# Interface mutations in an antibody Fv designed against a Lactobacillus DUF1659 protein

The target was a DUF1659 domain-containing protein from Lactobacillus, and the binder was an antibody Fv.

Target sequence: MKTNLVEQSVKFGFSGAKYKDNLKERTFKNLKLDADAQKVAQVGRALSTLQKDDGLQSAMLIQHHELELDANE

Starting design: VH: EVQLLESGGGLVQPGGSLRLSCAASGFTFSSSSMGWVRQAPGKGLEWVSSILEITEITYYADSVKGRFTISRDNSKNTLYLQMNSLRAEDTAVYYCAKSLLGPGYYFIDYWGQGTLVTVSS VL: DIQMTQSPSSLSASVGDRVTITCRASQYIDDDLNWYQQKPGKAPKLLIYSADTLQSGVPSRFSGSGSGTDFTLTISSLQPEDFATYYCQQDYDGEWTFGQGTKVEIK

Co-folded model of the target and the binder:
């Protein structure tokens, strides 16, 4: 059975004193399908430097795969 | 002082194209999220498209997907909206908008004065 | 798309009245809800971000509350300069979806 990646997104958890409970989650939809986890993590770290005293606490790569079903039914 | 100045609006026939520009100054352009919001005469605000900060991820409202393209030129501090296959319902004042620098909050903190696009036969 | 529904669509009130405007999101948006004021012929102006945080320079008679799906903007004592249209807007998912607007008219 073949699968095709058709969509991916990432959820970052940014730390910072300005956020409630010192944590703000942010989802970025419509990532390029060829972006790998290392590149996504590097982007998250770069984003955390845009605001003073923010940090990157977590990153979750979310992928949607379409299953190719046999037509023999 | 943050300034956003839209240009490129005008009268165009249905099916035509226009390119809007937004000249920006007074902030770190390449690190800011930006977008376009429109307002039809006598109507409310409608988000059109966004381009996010250093990621340059783009989002589009369903009403414009496939017809409009957001882009920017960091060397010229200019945001663009290429509008193709224009329809009468695209008639609106188009505002350039800037977000606070990410990563946690993306509220719009500055707006341009708007440029009018009229799509009429 | 996340849909934002404001109510009422318009209201009339007297100077000094307490005014309440509500905004409902079609799905959970945490506290990622902003309020804007727009006067005729002008671009919108940010009043409140993160549901309840006043933007610098905004009078303290404006306040916001809510989280999740239900949000409220309150003007505690309406002033003549508060005649305007008010919009909620979500920034939860990278799309800046606006509510339909609430026009506040002063008697």
């Amino acid at each position: 059975m073949k699968t095709n990646l058709v969509e991916q997104s990432v959820k970052f958890g940014f730390s910072g004193a300005k956020y409630k409970d010192n944590l703000k989650e942010r989802t970025f939809k419509n990532l390029k399908l060829d972006a790998d986890a290392q590149k996504v993590a590097q982007v998250g770290r770069a984003l955390s430097t845009l605001q003073k005293d923010d940090g990157l606490q977590s990153a979750m790569l979310i992928q949607h795969h379409e299953l190719e079903l046999d037509a023999n039914e | 002082e943050v300034q956003l100045l839209e240009s490129g609006g005008g009268l165009v026939q249905p099916g035509g194209s226009l390119r809007l520009s937004c000249a920006a100054s007074g902030f770190t352009f390449s690190s800011s999220s930006m977008g376009w919001v429109r307002q039809a005469p006598g109507k409310g605000l409608e988000w059109v498209s966004s381009i996010l900060e250093i990621t340059e991820i783009t989002y589009y409202a369903d009403s414009v997907k496939g017809r409009f393209t957001i882009s920017r030129d960091n060397s010229k501090n200019t945001l663009y909206l290429q509008m193709n296959s224009l329809r009468a319902e695209d008639t609106a004042v188009y505002y350039c908008a800037k977000s606070l620098l990410g990563p946690g909050y993306y509220f719009i903190d500055y707006w341009g004065q708007g440029t009018l696009v009229t799509v009429s036969s | 798309d996340i849909q934002m529904t404001q109510s009422p669509s318009s209201l009339s009130a007297s100077v000094g009245d307490r005014v309440t405007i509500t905004c409902r999101a079609s799905q959970y948006i945490d506290d990622d809800l902003n309020w804007y004021q727009q006067k005729p012929g002008k671009a919108p102006k940010l009043l409140i971000y993160s549901a309840d945080t006043l933007q610098s320079g905004v009078p303290s008679r404006f306040s916001g509350s809510g989280s999740g799906t239900d949000f409220t903007l309150t003007i505690s004592s309406l002033q003549p300069e508060d005649f305007a249209t008010y919009y909620c807007q979500q920034d939860y998912d990278g799309e800046w979806t606006f509510g339909q607007g609430t026009k506040v008219e002063i008697k």

The site combined a hydrophobic surface (F14, F28, A46, L47, L50), the polar Y19 and Q51, and a basic stretch (K20, K24, R26, K29). Initially, CDR-H2 lay against the hydrophobic surface, CDR-H3 reached from there to Y19 and R26, and light-chain aspartates paired with the lysines.

Binder residues carry the prefix H: (heavy) or L: (light) and are numbered sequentially along each chain, while target residues have no prefix. All structures and outcomes were computational predictions, not measurements.

## 1. H:E53Q + L:W96L

H:E53Q + L:W96L was predicted to weaken binding relative to the starting design. H:E53, in CDR-H2, had packed against L47 and L50, whereas L:W96, in CDR-L3, had no stable target contact. The mutant could not be placed reliably, so the cost of removing the charge could not be separated from that of shrinking the tryptophan.

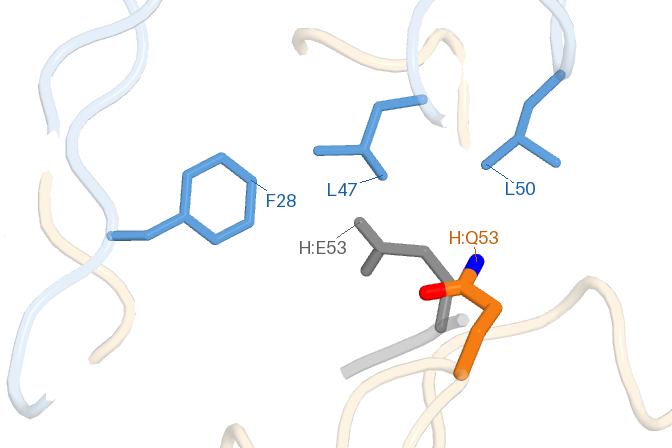
H:E53Q overlaid on the earlier pose near F28, L47 and L50, with the old side chain gray, the new one orange and target residues blue. Dashes in these pictures mark polar contacts in a single prediction; the text counts only contacts that most of the models share.

## 2. H:I54V + H:G104L

The calculation disfavored H:I54V + H:G104L. H:I54 had rested on A46 and L47, and the backbone of H:G104, in CDR-H3, had hydrogen-bonded to Y19 and R26. No dependable pose emerged. Valine may have reached the helix less well, or leucine may have crowded the loop.

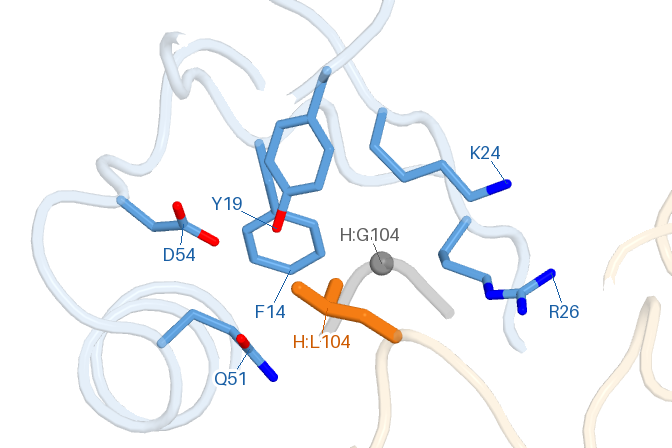
H:G104L with Y19, K24, R26 and Q51.

## 3. H:P103E + H:Y105W

For H:P103E + H:Y105W, the predicted effect was negative. In CDR-H3, H:P103 had packed against F14, L47 and Q51, and H:Y105 against Y19 and K24. The new arrangement was uncertain, but a carboxylate beside F14 and L47 could be costly to bury.

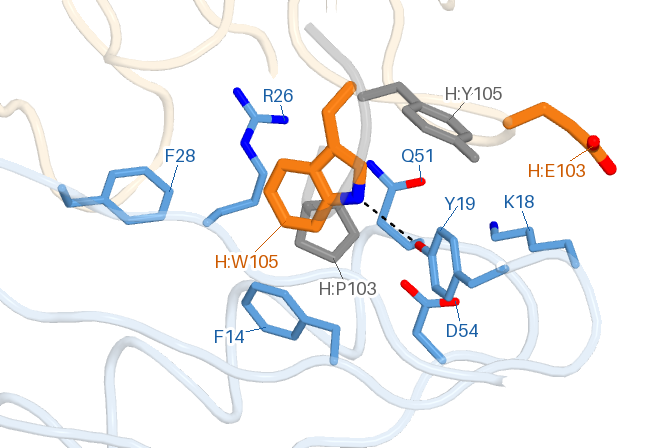
H:P103E and H:Y105W among F14, Y19, R26 and Q51.

## 4. H:L101R + H:P103R

H:L101R + H:P103R was predicted to destabilize the complex severely. The backbone of H:L101 had hydrogen-bonded to Q51, next to the proline's contacts. With no trustworthy structure, the cause could only be inferred: long cationic side chains probably suited neither the hydrophobic surface nor the nearby basic residues.

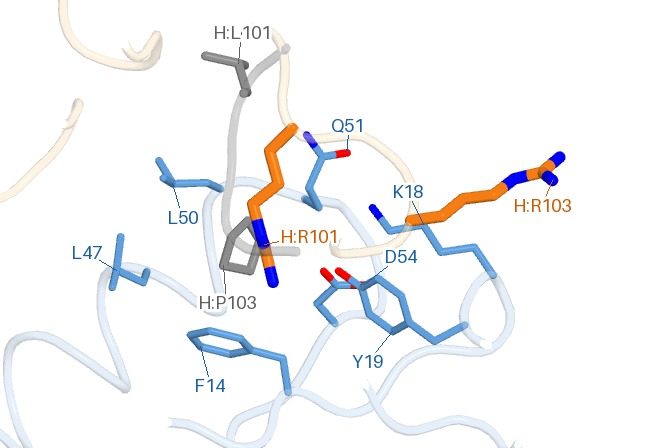
H:L101R and H:P103R overlaid on the earlier pose near F14, L47 and Q51.

## 5. H:I57T + H:Y106T

H:I57T + H:Y106T left predicted affinity essentially unchanged and was not retained. H:I57 had only grazed K29 and L31, while H:T57 packed against N30 and L31. H:Y106T exchanged packing on R26 and F28 for a hydrogen bond to R26. The pose shifted, with H:E56 forming a salt bridge to K32 and H:E53 leaving L47 and L50, so gains and losses may have cancelled.

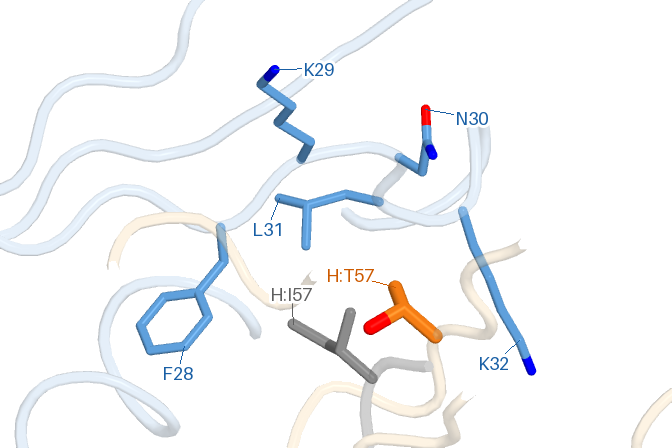
H:I57T beside K29, N30 and L31.

## 6. H:E53W + L:D31Q

H:E53W + L:D31Q was expected to reduce affinity. It put a bulky ring where H:E53 had met L47 and L50, and removed the CDR-L1 charge that had paired with K20 and K24. The binding mode was unresolved, leaving either change as a possible cause.

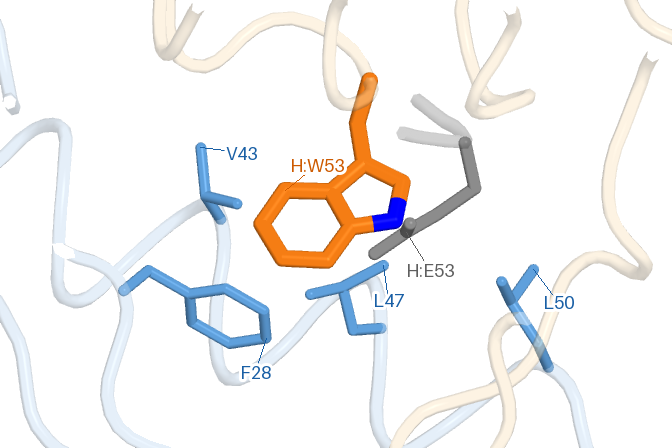
H:E53W with F28, V43, L47 and L50.

## 7. H:T58I + H:P103I

The predicted effect of H:T58I + H:P103I was negative, and the mutant's placement was unreliable. H:T58, in CDR-H2, had made no lasting target contact, which made position 103 the likelier cause. Isoleucine matched the nonpolar character of F14 and L47, but its branched shape may not have fitted.

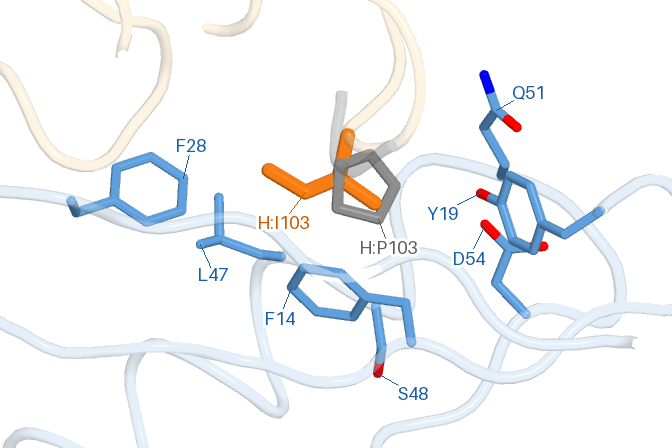
H:P103I near F14, L47, S48 and Q51.

## 8. H:P103H + H:G104Y

H:P103H + H:G104Y was disfavored by the calculation, which found no convincing pose. Aromatic rings replaced adjacent compact residues, plausibly disrupting both the proline's packing and the glycine's backbone hydrogen bonds to Y19 and R26.

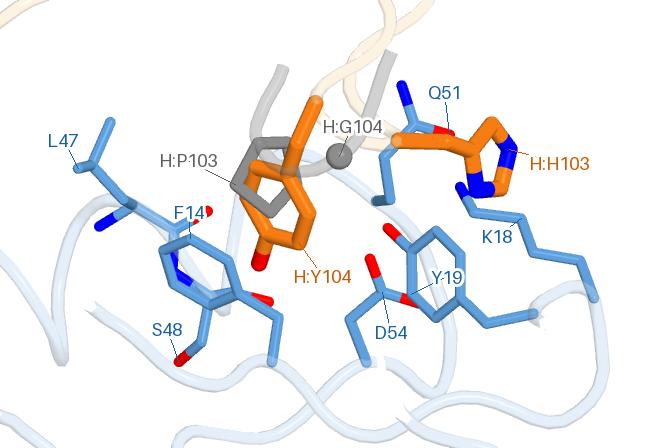
H:P103H and H:G104Y overlaid on the earlier pose near F14, Y19 and Q51.

## 9. H:P103W + L:D52Q

H:P103W + L:D52Q was predicted to weaken binding greatly. Tryptophan may have been too large for the space between F14, L47 and Q51, and glutamine could not preserve the salt bridge from L:D52, in CDR-L2, to K20. The modelled complex was too uncertain to distinguish these explanations.

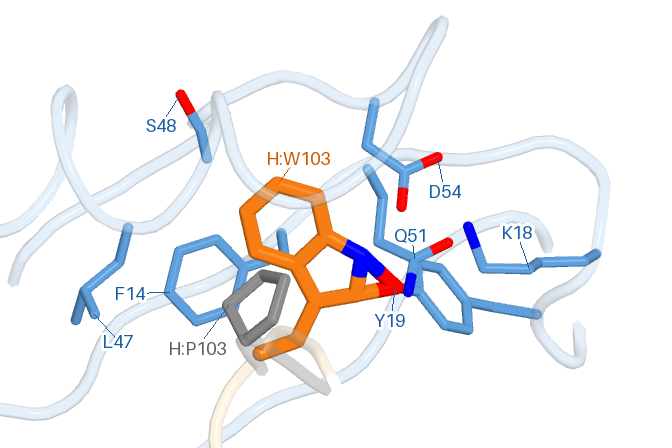
H:P103W among F14, Y19, L47 and Q51.

## 10. H:S31N + H:T55L

H:S31N + H:T55L was predicted to stabilize the complex and became the best design so far. In CDR-H1, H:S31 had brushed L50, and asparagine made no persistent contact. In CDR-H2, H:T55 had packed against L47, whereas leucine reached V43, a plausible match for its longer, nonpolar side chain. H:I57 also gained packing on N30 and L31, and H:Y105 on K18, although H:E53 lost L50 and H:I54 lost A46.

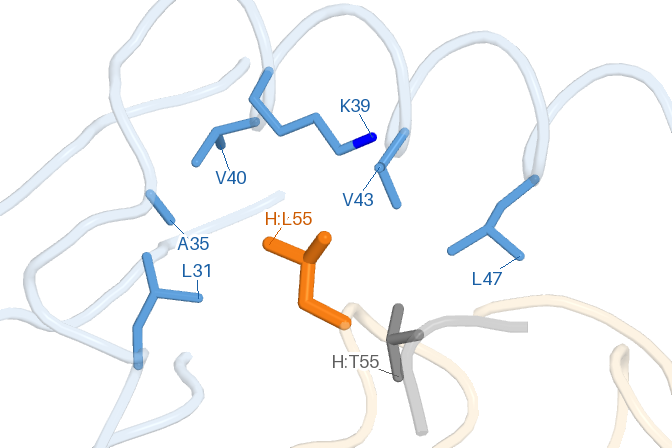
H:T55L near L31, V40, V43 and L47.

## 11. H:I54M + H:P103S

The calculation favored H:I54M + H:P103S, and both mutations were carried forward. The flexible methionine kept the isoleucine's contact with L47 and added A46. H:P103 had by then packed against F14, L47 and S48, with a backbone hydrogen bond to Y19. Serine instead packed against Q51 and hydrogen-bonded to Y19 through its side chain, suggesting that a small polar residue could fit where larger ones had not. L:D31 and L:S50 also gained contacts with K20.

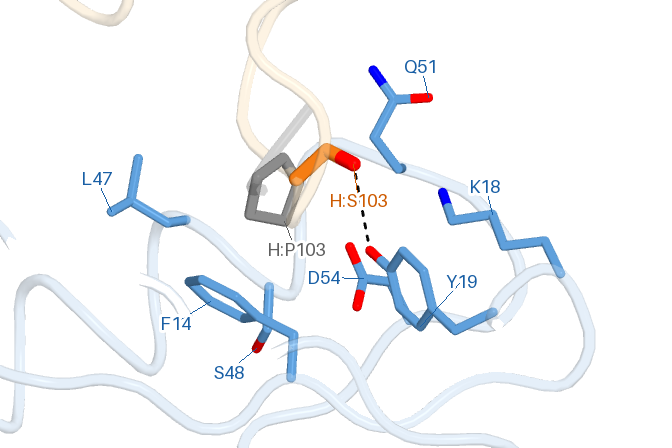
H:P103S with F14, Y19, L47 and Q51.

## 12. H:L55G + H:L101A

H:L55G + H:L101A had a neutral predicted effect and was set aside. In the best design so far, H:L55 packed against V10, F12, F28 and V43, all of which glycine lost. H:A101 gave up the backbone hydrogen bond to Q51 and only skimmed K52. New packing of H:E53 and H:M54 on L50 may have compensated, but the contacts did not fully explain this tolerance.

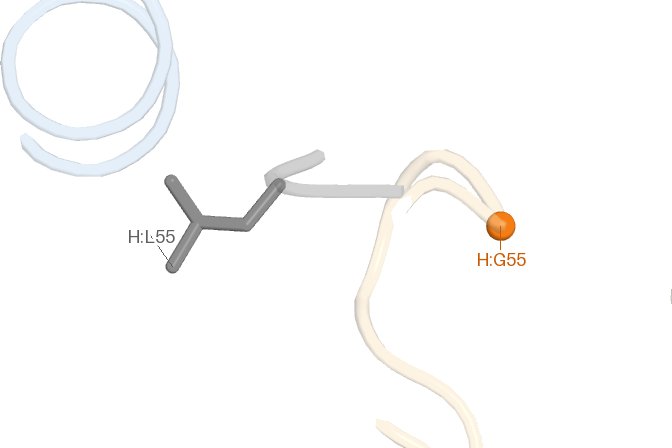
H:L55G, with the earlier binder overlaid on the new pose and no target residue close enough to be drawn.

## 13. H:G102W + L:Y92S

With H:G102W + L:Y92S, predicted binding was about the same, and neither mutation was kept. H:G102 had lain loosely beside L47, L50, Q51 and D54, while tryptophan packed against F28 and L47. Light-chain position 92 stayed in marginal contact with R26 and T27. This part of CDR-H3 thus accommodated a large ring, without a net gain for the pair.

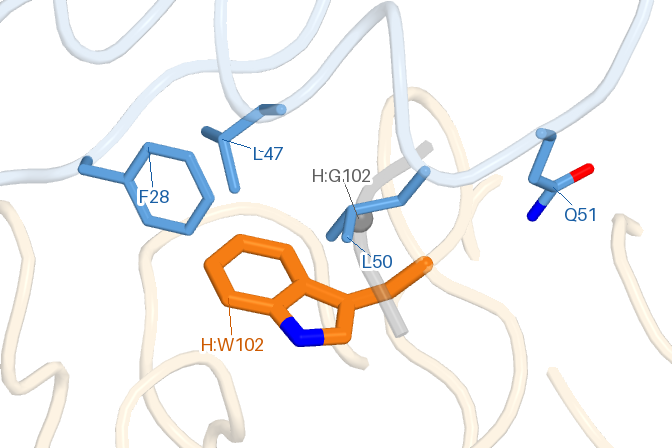
H:G102W beside F28, L47, L50 and Q51.

## 14. H:T58D + H:G104S

H:T58D + H:G104S was expected to enhance affinity and became the best design so far. H:T58 had scarcely contacted N30, and aspartate had no stable partner. H:G104S traded backbone hydrogen bonds to Y19 and R26 for packing on Y19 and both backbone and side-chain hydrogen bonds to Q51. A small hydroxyl-bearing residue probably suited this polar spot, although its contribution was not isolated. H:L55, H:L101 and H:S103 gained packing on L31, L47 and F14, respectively, while H:E56 lost a salt bridge to K32.

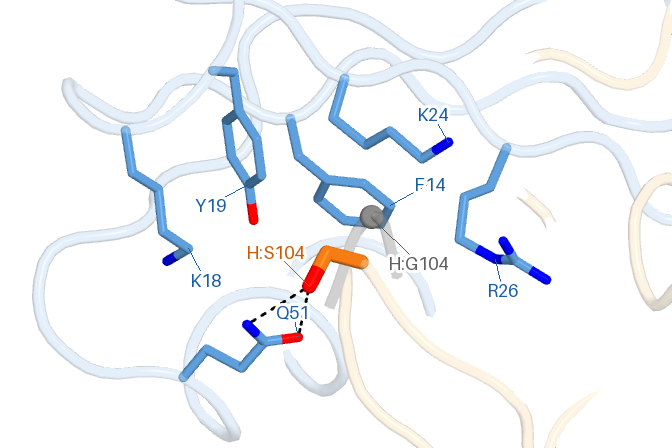
H:G104S near Y19, R26 and Q51.

## 15. H:S104M + H:Y105H

The predicted effect of H:S104M + H:Y105H was strongly negative. Methionine packed against Y19 and K24 and made a backbone hydrogen bond to R26, but the serine's bonds to Q51 disappeared. Histidine retained little of the tyrosine's packing on Q51, and H:S103 lost its backbone bond to the same residue. This broad withdrawal from Q51 was a likely cause.

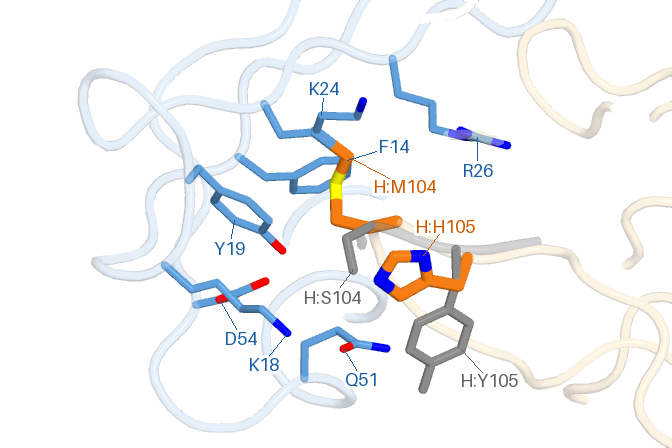
H:S104M and H:Y105H among Y19, K24, R26 and Q51.

## 16. H:S103P + L:G94P

H:S103P + L:G94P was neither favored nor disfavored by the calculation and was not adopted. H:S103 had hydrogen-bonded to Y19, Q51 and D54, whereas proline packed against F14, L47 and Q51. L:G94P, in CDR-L3, turned a glancing contact with F28 into packing, but H:Y106 lost F28 and L:D93 lost its backbone hydrogen bond to K29. Packing apparently offset the lost polar contacts.

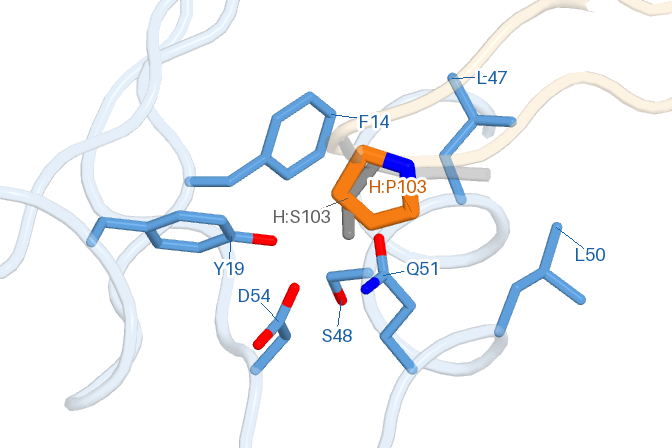
H:S103P with F14, Y19, L47, Q51 and D54.

## Final design and target preferences

Mutant 14 was the best design overall, with a confidently modelled interface and much stronger predicted binding than the starting design. It carried H:S31N + H:I54M + H:T55L + H:T58D + H:P103S + H:G104S.

Final design: VH: EVQLLESGGGLVQPGGSLRLSCAASGFTFSNSSMGWVRQAPGKGLEWVSSILEMLEIDYYADSVKGRFTISRDNSKNTLYLQMNSLRAEDTAVYYCAKSLLGSSYYFIDYWGQGTLVTVSS VL: DIQMTQSPSSLSASVGDRVTITCRASQYIDDDLNWYQQKPGKAPKLLIYSADTLQSGVPSRFSGSGSGTDFTLTISSLQPEDFATYYCQQDYDGEWTFGQGTKVEIK

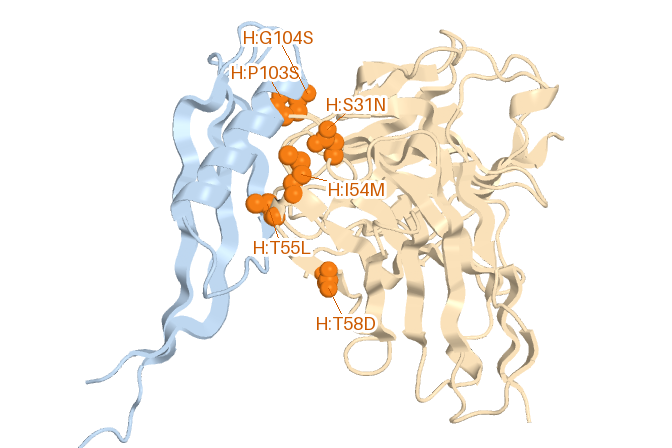
The final complex, with the target pale blue, the binder pale orange and side chains that differ from the start shown as orange spheres.

Because mutations came in pairs, preferences at single positions remained inferences. The predictions favored small residues at H:103 and H:104, where serines hydrogen-bonded to Q51 and engaged Y19, and proline was also compatible with H:103. Every mutant with a larger or charged side chain at either position was disfavored, as were those replacing the tyrosine at H:105. Bulk was tolerated at H:102.

The favored design covered F12, F28, L31, V43 and L47 with nonpolar side chains at H:52, H:54, H:55, H:57, H:101 and H:106, although several of these could be shortened with little predicted cost. H:Y59 held K29 and N30. Acidic residues at L:30, L:31, L:32, L:91, L:93, L:95 and the framework position L:1 met K24, R26 and K29, and both mutants that neutralized a light-chain aspartate were disfavored.

Overall, the predictions favored a hydrophobic CDR-H2, a compact CDR-H3 tip bonded to Q51 and an acidic light chain, while avoiding bulk or charge at H:103 and H:104.